Engineer: The target is a DUF600 family protein from Sphingomonas.

Target sequence: MVTDGSAPDAALHALCQAIVGDIVYATRDWELIVLVFELEGRTRDFGYVFETGDRWEAETPENWDVLSLAKAFRASTAQPGAPGWKKCLLRIERASGAVQVDFDHSGEKWQPDYADPAAFARRLRDWPR

Starting minibinder: SLEEYFSEEAPFFAREEDWDDPEIEAEYLRIRAEKAAERERRIARGEASPELVARAKERLRRSRRR

Co-folded model of the target and the binder:
């Protein structure tokens, strides 16, 4: 069960700090980082970095400890007798420090659109709360 | 296809394991090296905090993905 000042909150904080400190983002003047972690089965992540002037690029962290921290975050959200989530979307806004997390239990969310990948990137940028 | 996985706007997946297809794995590594080279050019142009860069590079030495 998640509570204020809980293990999930601490795990999320550590994950976000590792992300913003990663070489990929530390070397950019980013405004928004979006990452999707797929943590069931073979694990992988993908994401985008958005900068001023509508500049954006597909990027993922270079450091292995980001994926490890994402797995620790997933473990910290475990509920007895319930299947865990399969994916999470994480959005980090630089100016506000705001962090948004959304979970996918079915595996159906955030499927890449290879026919229109720019529209897909914008959908993730603008993902509703 | 390589175009599907690695077009400029398509998602760039980092995986815990190597890609099964050696051609895909080679292209992934080429693109990753290209991104790393561009980061070094940004650093050389003074576009990033030297302190943040030094910290980030130290962390990478300890746990680089591949």
């Amino acid at each position: 069960m998640v509570t204020d000042g809980s293990a999930p909150d601490a795990a999320l904080h550590a994950l976000c700090q590792a992300i913003v400190g990663d070489i990929v983002y530390a070397t950019r003047d980013w405004e928004l980082i979006v990452l999707v972690f797929e943590l069931e089965g073979r694990t992988r992540d993908f994401g985008y970095v958005f900068e001023t002037g509508d500049r954006w690029e597909a990027e993922t962290p270079e450091n292995w400890d980001v994926l490890s921290l994402a797995k620790a975050f997933r473990a910290s959200t475990a509920q007895p007798g319930a299947p865990g989530w399969k994916k999470c979307l994480l959005r980090i806004e630089r100016a506000s420090g705001a962090v948004q997390v959304d979970f996918d239990h079915s595996g159906e969310k955030w499927q890449p659109d290879y026919a229109d990948p720019a529209a897909f990137a914008r959908r993730l940028r603008d993902w509703p709360r | 296809s390589l175009e599907e996985y690695f077009s400029e706007e398509a998602p760039f997946f980092a995986r815990e394991e190597d890609w099964d297809d050696p051609e895909i794995e080679a292209e992934y590594l080429r693109i990753r090296a290209e991104k790393a080279a561009e980061r070094e050019r940004r650093i050389a142009r003074g576009e990033a905090s030297p302190e943040l860069v030094a910290r980030a590079k130290e962390r990478l030495r300890r746990s680089r993905r591949r």

Analyst: However plausible, all structures and binding effects here are computed, not measured.

Engineer: Does A10→G, in a binder loop, help or harm binding?

Analyst: It is predicted to help, and is kept. Alanine rests against target Y114, while glycine only grazes target A58 and P117. Binder E4 gains a backbone hydrogen bond to target Y114, so a more flexible loop may settle better.

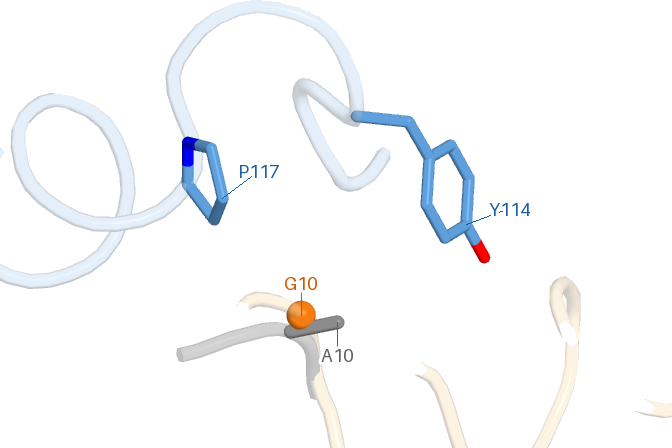
A10→G, with the old residue gray, the new one orange, and target Y114 and P117 blue. Only one of the repeated predictions is pictured each time, with dashes for its possible hydrogen bonds; the description keeps to bonds found in a majority of the models.

Engineer: Characterise the effect of R42→W, in the binder's first helix.

Analyst: Unfavourable: predicted binding suffers. Tryptophan lies against target T27 and R28 and removes a like-charge pairing with the latter, but loses arginine's hydrogen bond to T27. That bond may matter more than the repulsion.

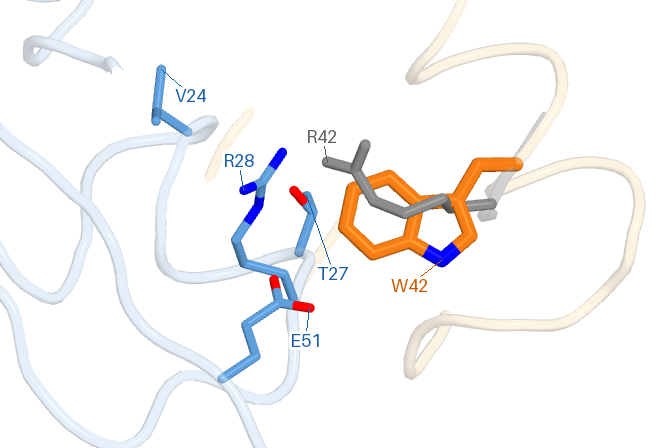
R42→W with target V24, T27 and R28.

Engineer: With V53→I, in its second helix, does the binder hold on less or more avidly than the best design so far?

Analyst: Less avidly, by prediction. Both side chains only brush target I23 and T27, so the contacts don't explain the loss.

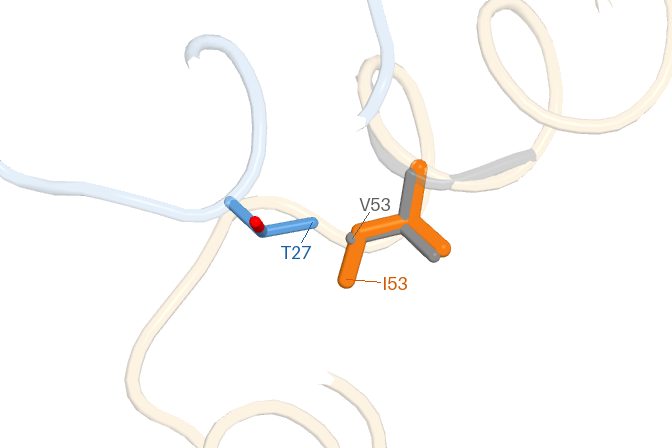
V53→I with target T27.

Engineer: Is R15→M, in the binder's strand, likely to gain or lose affinity?

Analyst: Likely neither; predicted affinity holds, and arginine stays. It lies against target R44, near the like charge of target R42. Methionine instead pairs its backbone with target D45 and meets target W64 and L67, for no net benefit.

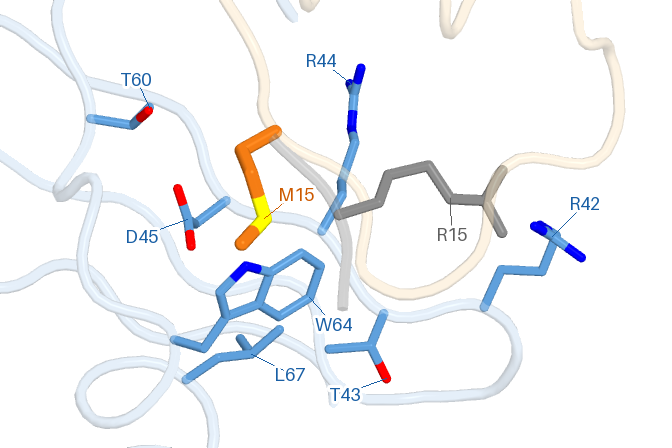
R15→M with target R42, R44, D45, W64 and L67.

Engineer: Rate L60→V, in the binder's second helix, as positive, negative or null for affinity.

Analyst: Negative, the predictions suggest. Leucine reaches target E62 and N63, whereas the shorter valine touches target I23. The lost reach, or valine's poorer fit in helices, may be responsible.

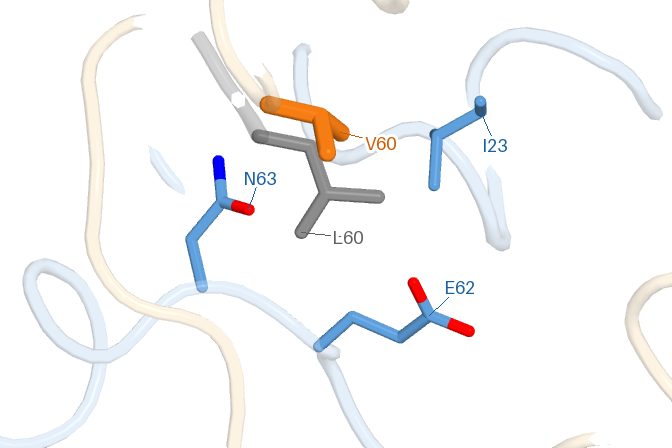
L60→V with target I23, E62 and N63.

Engineer: Is the binder worse after V53→W, in that same helix?

Analyst: Yes, it is predicted to bind worse. Faint contact with target I23 and T27 gives way to faint contact with target A26, and the pose shifts. Since isoleucine also loses, extra bulk may be unwelcome here.

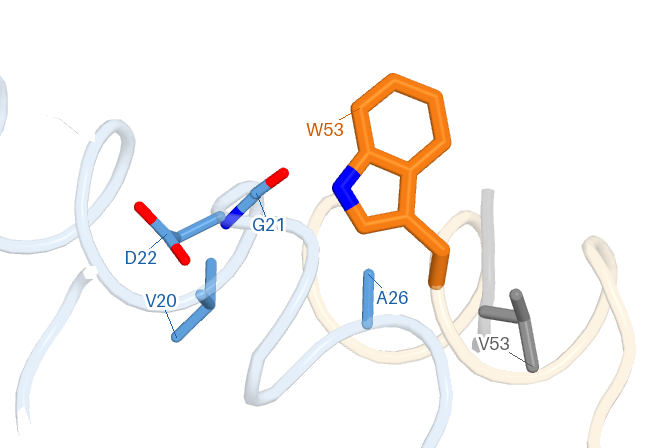
V53→W with target G21, D22 and A26, the old binder laid onto the new pose.

Engineer: Tell me plainly whether D18→E, in a binder loop, helps or harms.

Analyst: Neither, really, in the predictions, so it is dropped. Aspartate only skims target R42, and the longer glutamate finds no lasting partner.

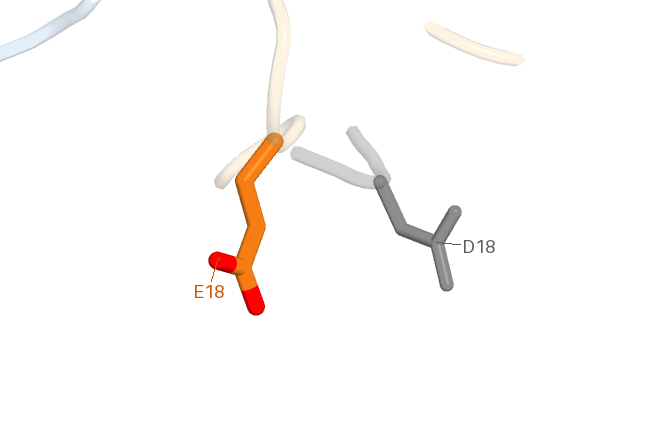
D18→E, with no target residue close enough to draw.

Engineer: How would you characterise F13→Y, in the binder's strand?

Analyst: Neutral: modelled binding is about the same, and phenylalanine stays. Either ring lies against target R44 and F46. Tyrosine gives up target P112, and its hydroxyl gains no bond to the target.

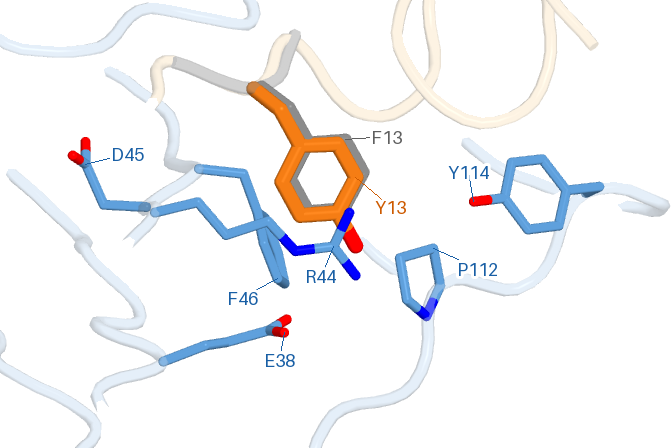
F13→Y with target R44, F46 and P112.

Engineer: Does L52→M, in the binder's second helix, make it bind less or more avidly?

Analyst: About equally avidly, as computed, so leucine remains. Both nonpolar side chains hardly reach target A26.

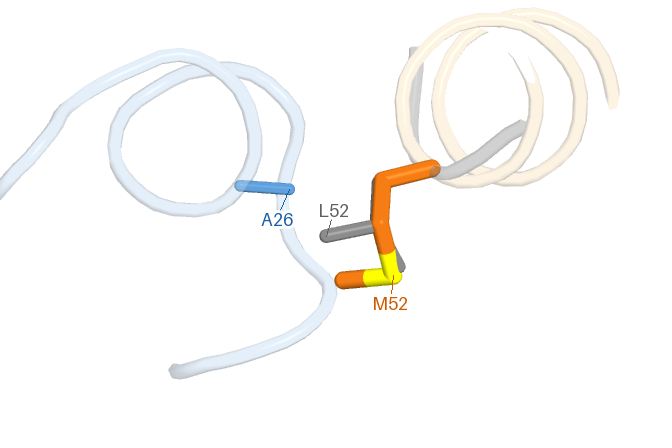
L52→M with target A26.

Engineer: Assess the variant combining E16→D in the binder's strand with K57→R in its second helix.

Analyst: It is expected to gain affinity, and both changes are kept. Glutamate hydrogen-bonds to target T43 and forms a salt bridge with target K71; the shorter aspartate pairs with target R42 and lies against target R44. Binder position 57 only grazes target I23 either way.

Neighbouring contacts rearrange too, with binder P11 leaving target F46, P112 and Y114 for Y48 and W56. The strand change looks more influential, but neither is tested alone.

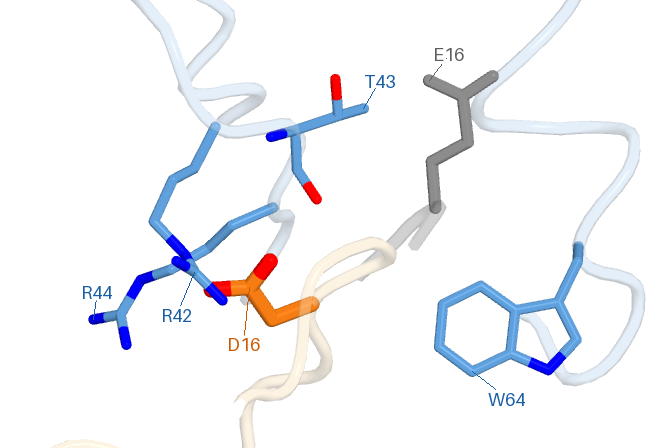
E16→D with target R42, T43 and R44, the old binder laid onto the new pose.

Engineer: How do you rate P11→L, in the loop before the binder's strand?

Analyst: Most likely positive for predicted affinity, and it is carried forward. Leucine keeps proline's backbone hydrogen bond to target Y48 and its contact with target W56, and adds target P117. That added contact, or release from proline's rigid ring, may explain the gain.

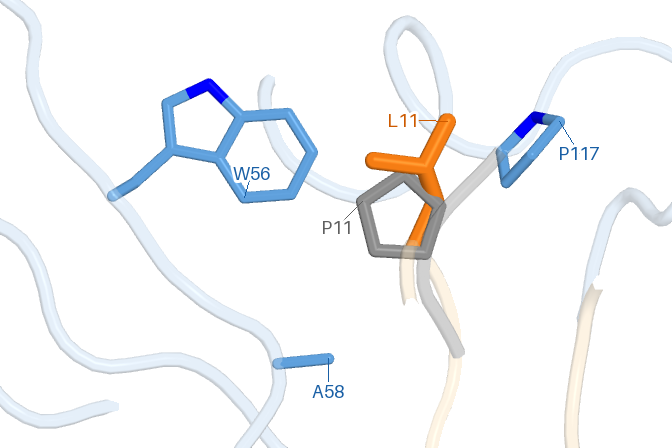
P11→L with target W56, A58 and P117.

Engineer: Is the binder worse than the best design so far after the loop change E4→D?

Analyst: No, it is predicted to bind about the same, and glutamate stays. Both acids make a backbone hydrogen bond with target R44, which seems indifferent to their length.

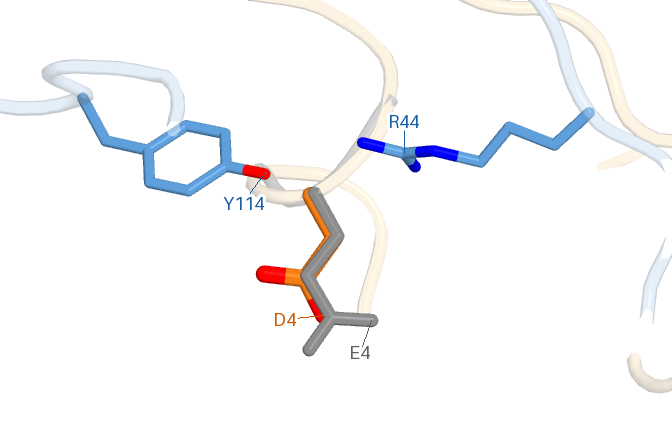
E4→D with target R44 and Y114.

Engineer: Do A14→V in the binder's strand and A56→L in its second helix together help or harm?

Analyst: They harm predicted binding greatly. Binder A14 lightly touches target R44, D45, F46 and T60, while valine makes a backbone hydrogen bond to R44. Leucine keeps alanine's contact with target I23 and adds target A26. Elsewhere, binder E4 and R15 lose hydrogen bonds to target R44 and E62, respectively. Added bulk may disturb the fit, but neither change can be singled out.

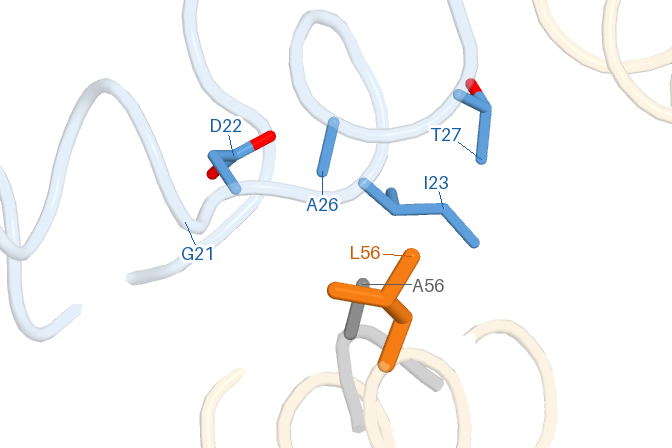
A56→L with target I23, A26 and T27.

Engineer: Characterise L11→D in the binder's loop together with A14→S in its strand.

Analyst: Neutral: computed binding is essentially unaltered, and neither is kept. Aspartate preserves leucine's contacts with target Y48, W56 and P117. Serine turns alanine's faint contacts into a hydrogen bond to target R44 and packing against target F46. Binder position 11 may not need a greasy side chain, though the changes could offset each other.

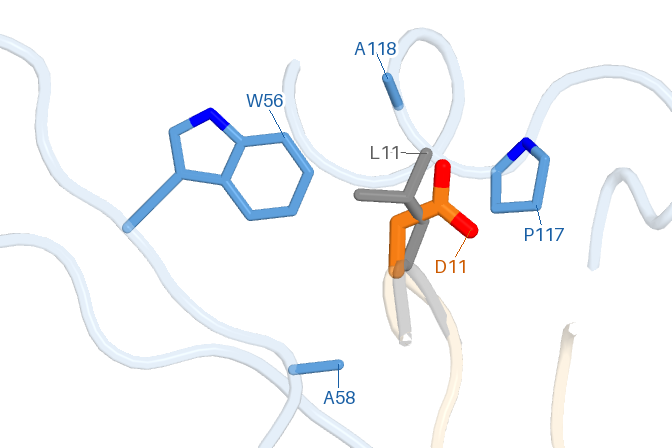
L11→D with target W56 and P117.

Engineer: Does the variant with F12→P, in the binder's strand, bind less or more avidly?

Analyst: Less avidly, the predictions say. Phenylalanine now nestles among target F46, P112, Y114 and F120. Proline misses F120, and binder L11 loses its hold on target Y48 and W56. The patch probably prefers a large ring, and proline may also distort the strand.

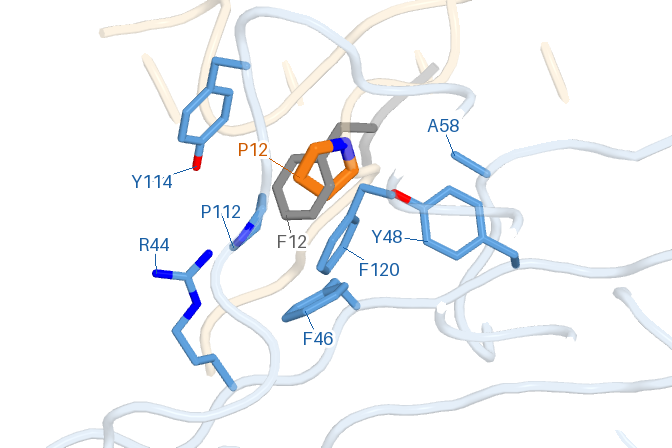
F12→P with target F46, P112, Y114 and F120.

Engineer: Is E3→I, near the binder's N-terminus, likely to gain or lose affinity?

Analyst: Likely neither; modelled affinity holds, and the change is set aside. Charged or nonpolar, this loop residue scarcely meets target Y114.

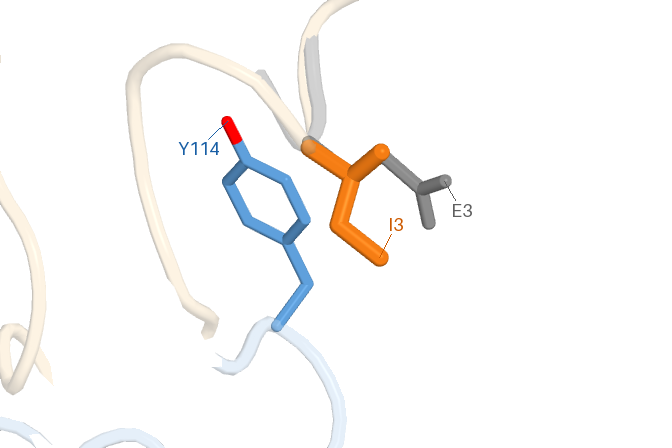
E3→I with target Y114.

Engineer: Rate R15→W, in the binder's strand.

Analyst: Null, most likely, for predicted affinity, so arginine remains. It now forms a salt bridge with target D45 and hydrogen bonds to the backbone of target P61, E62 and N63. Tryptophan loses these but keeps the backbone pairing with D45 and packing against target W64 and L67. Methionine makes those same contacts, so they may matter more than charge.

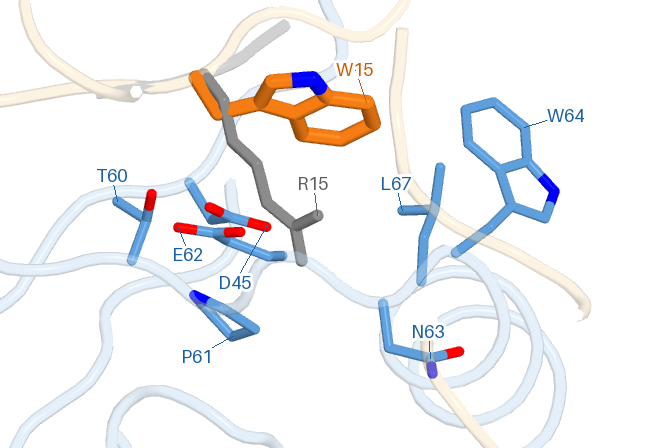
R15→W with target D45, E62, W64 and L67.

Engineer: Is the binder worse after the loop change D20→Y?

Analyst: No, expected binding is about the same, and aspartate stays. Neither residue keeps in contact with the target.

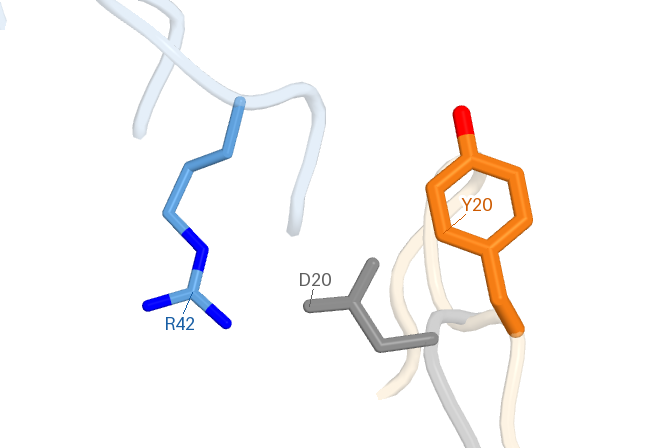
D20→Y with target R42.

Engineer: Do the binder loop changes E4→P and E17→K together help or harm?

Analyst: Neither, really, by prediction, so they are not kept. Proline retains the backbone hydrogen bond with target R44 and adds one with target Y114. Lysine keeps the backbone pairing with target T43 but trades a salt bridge to target K71 for a hydrogen bond to target S68 and contact with target W64. Gains and losses may cancel.

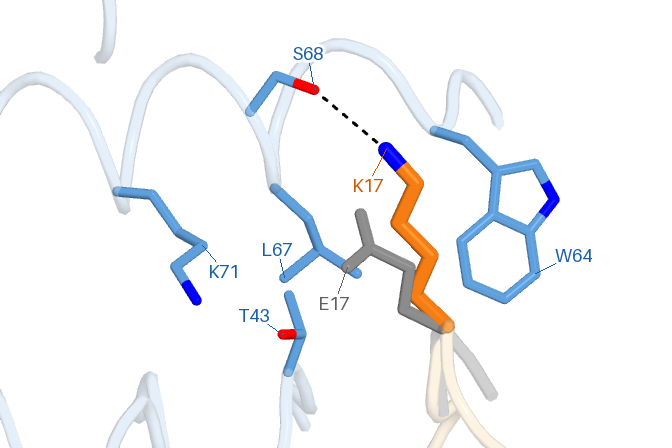
E17→K with target T43, W64, S68 and K71.

Engineer: Which design is best overall?

Analyst: The one carrying A10→G, P11→L, E16→D and K57→R. It is predicted to bind far better than the start, with a confidently modelled interface.

Final sequence: SLEEYFSEEGLFFARDEDWDDPEIEAEYLRIRAEKAAERERRIARGEASPELVARARERLRRSRRR

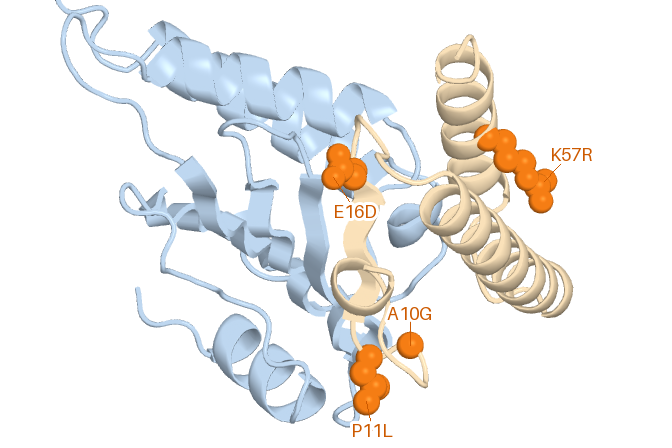
The final complex, with the target pale blue, the binder pale orange, and side chains that differ from the start as orange spheres.

Engineer: What does this target want from a binder?

Analyst: The predictions favour backbone pairing from binder positions 15 and 17 to target D45 and T43, with some freedom in those side chains. They favour an aromatic binder F12 against target F46, P112, Y114 and F120, preceded by a flexible G10 and a residue such as L11 that reaches target W56 and P117. An acidic binder D16 suits target R42, though its gain comes jointly with K57→R.

In the helices, the favoured design sets basic binder R32, K35 and R39 against acidic target E59 and E62, binder R42 in a hydrogen bond with target T27, and binder L60 against target E62. On the binder, the predictions argue against proline at 12, tryptophan at 42, valine at 60, more bulk at 53, and enlarging 14 and 56 together.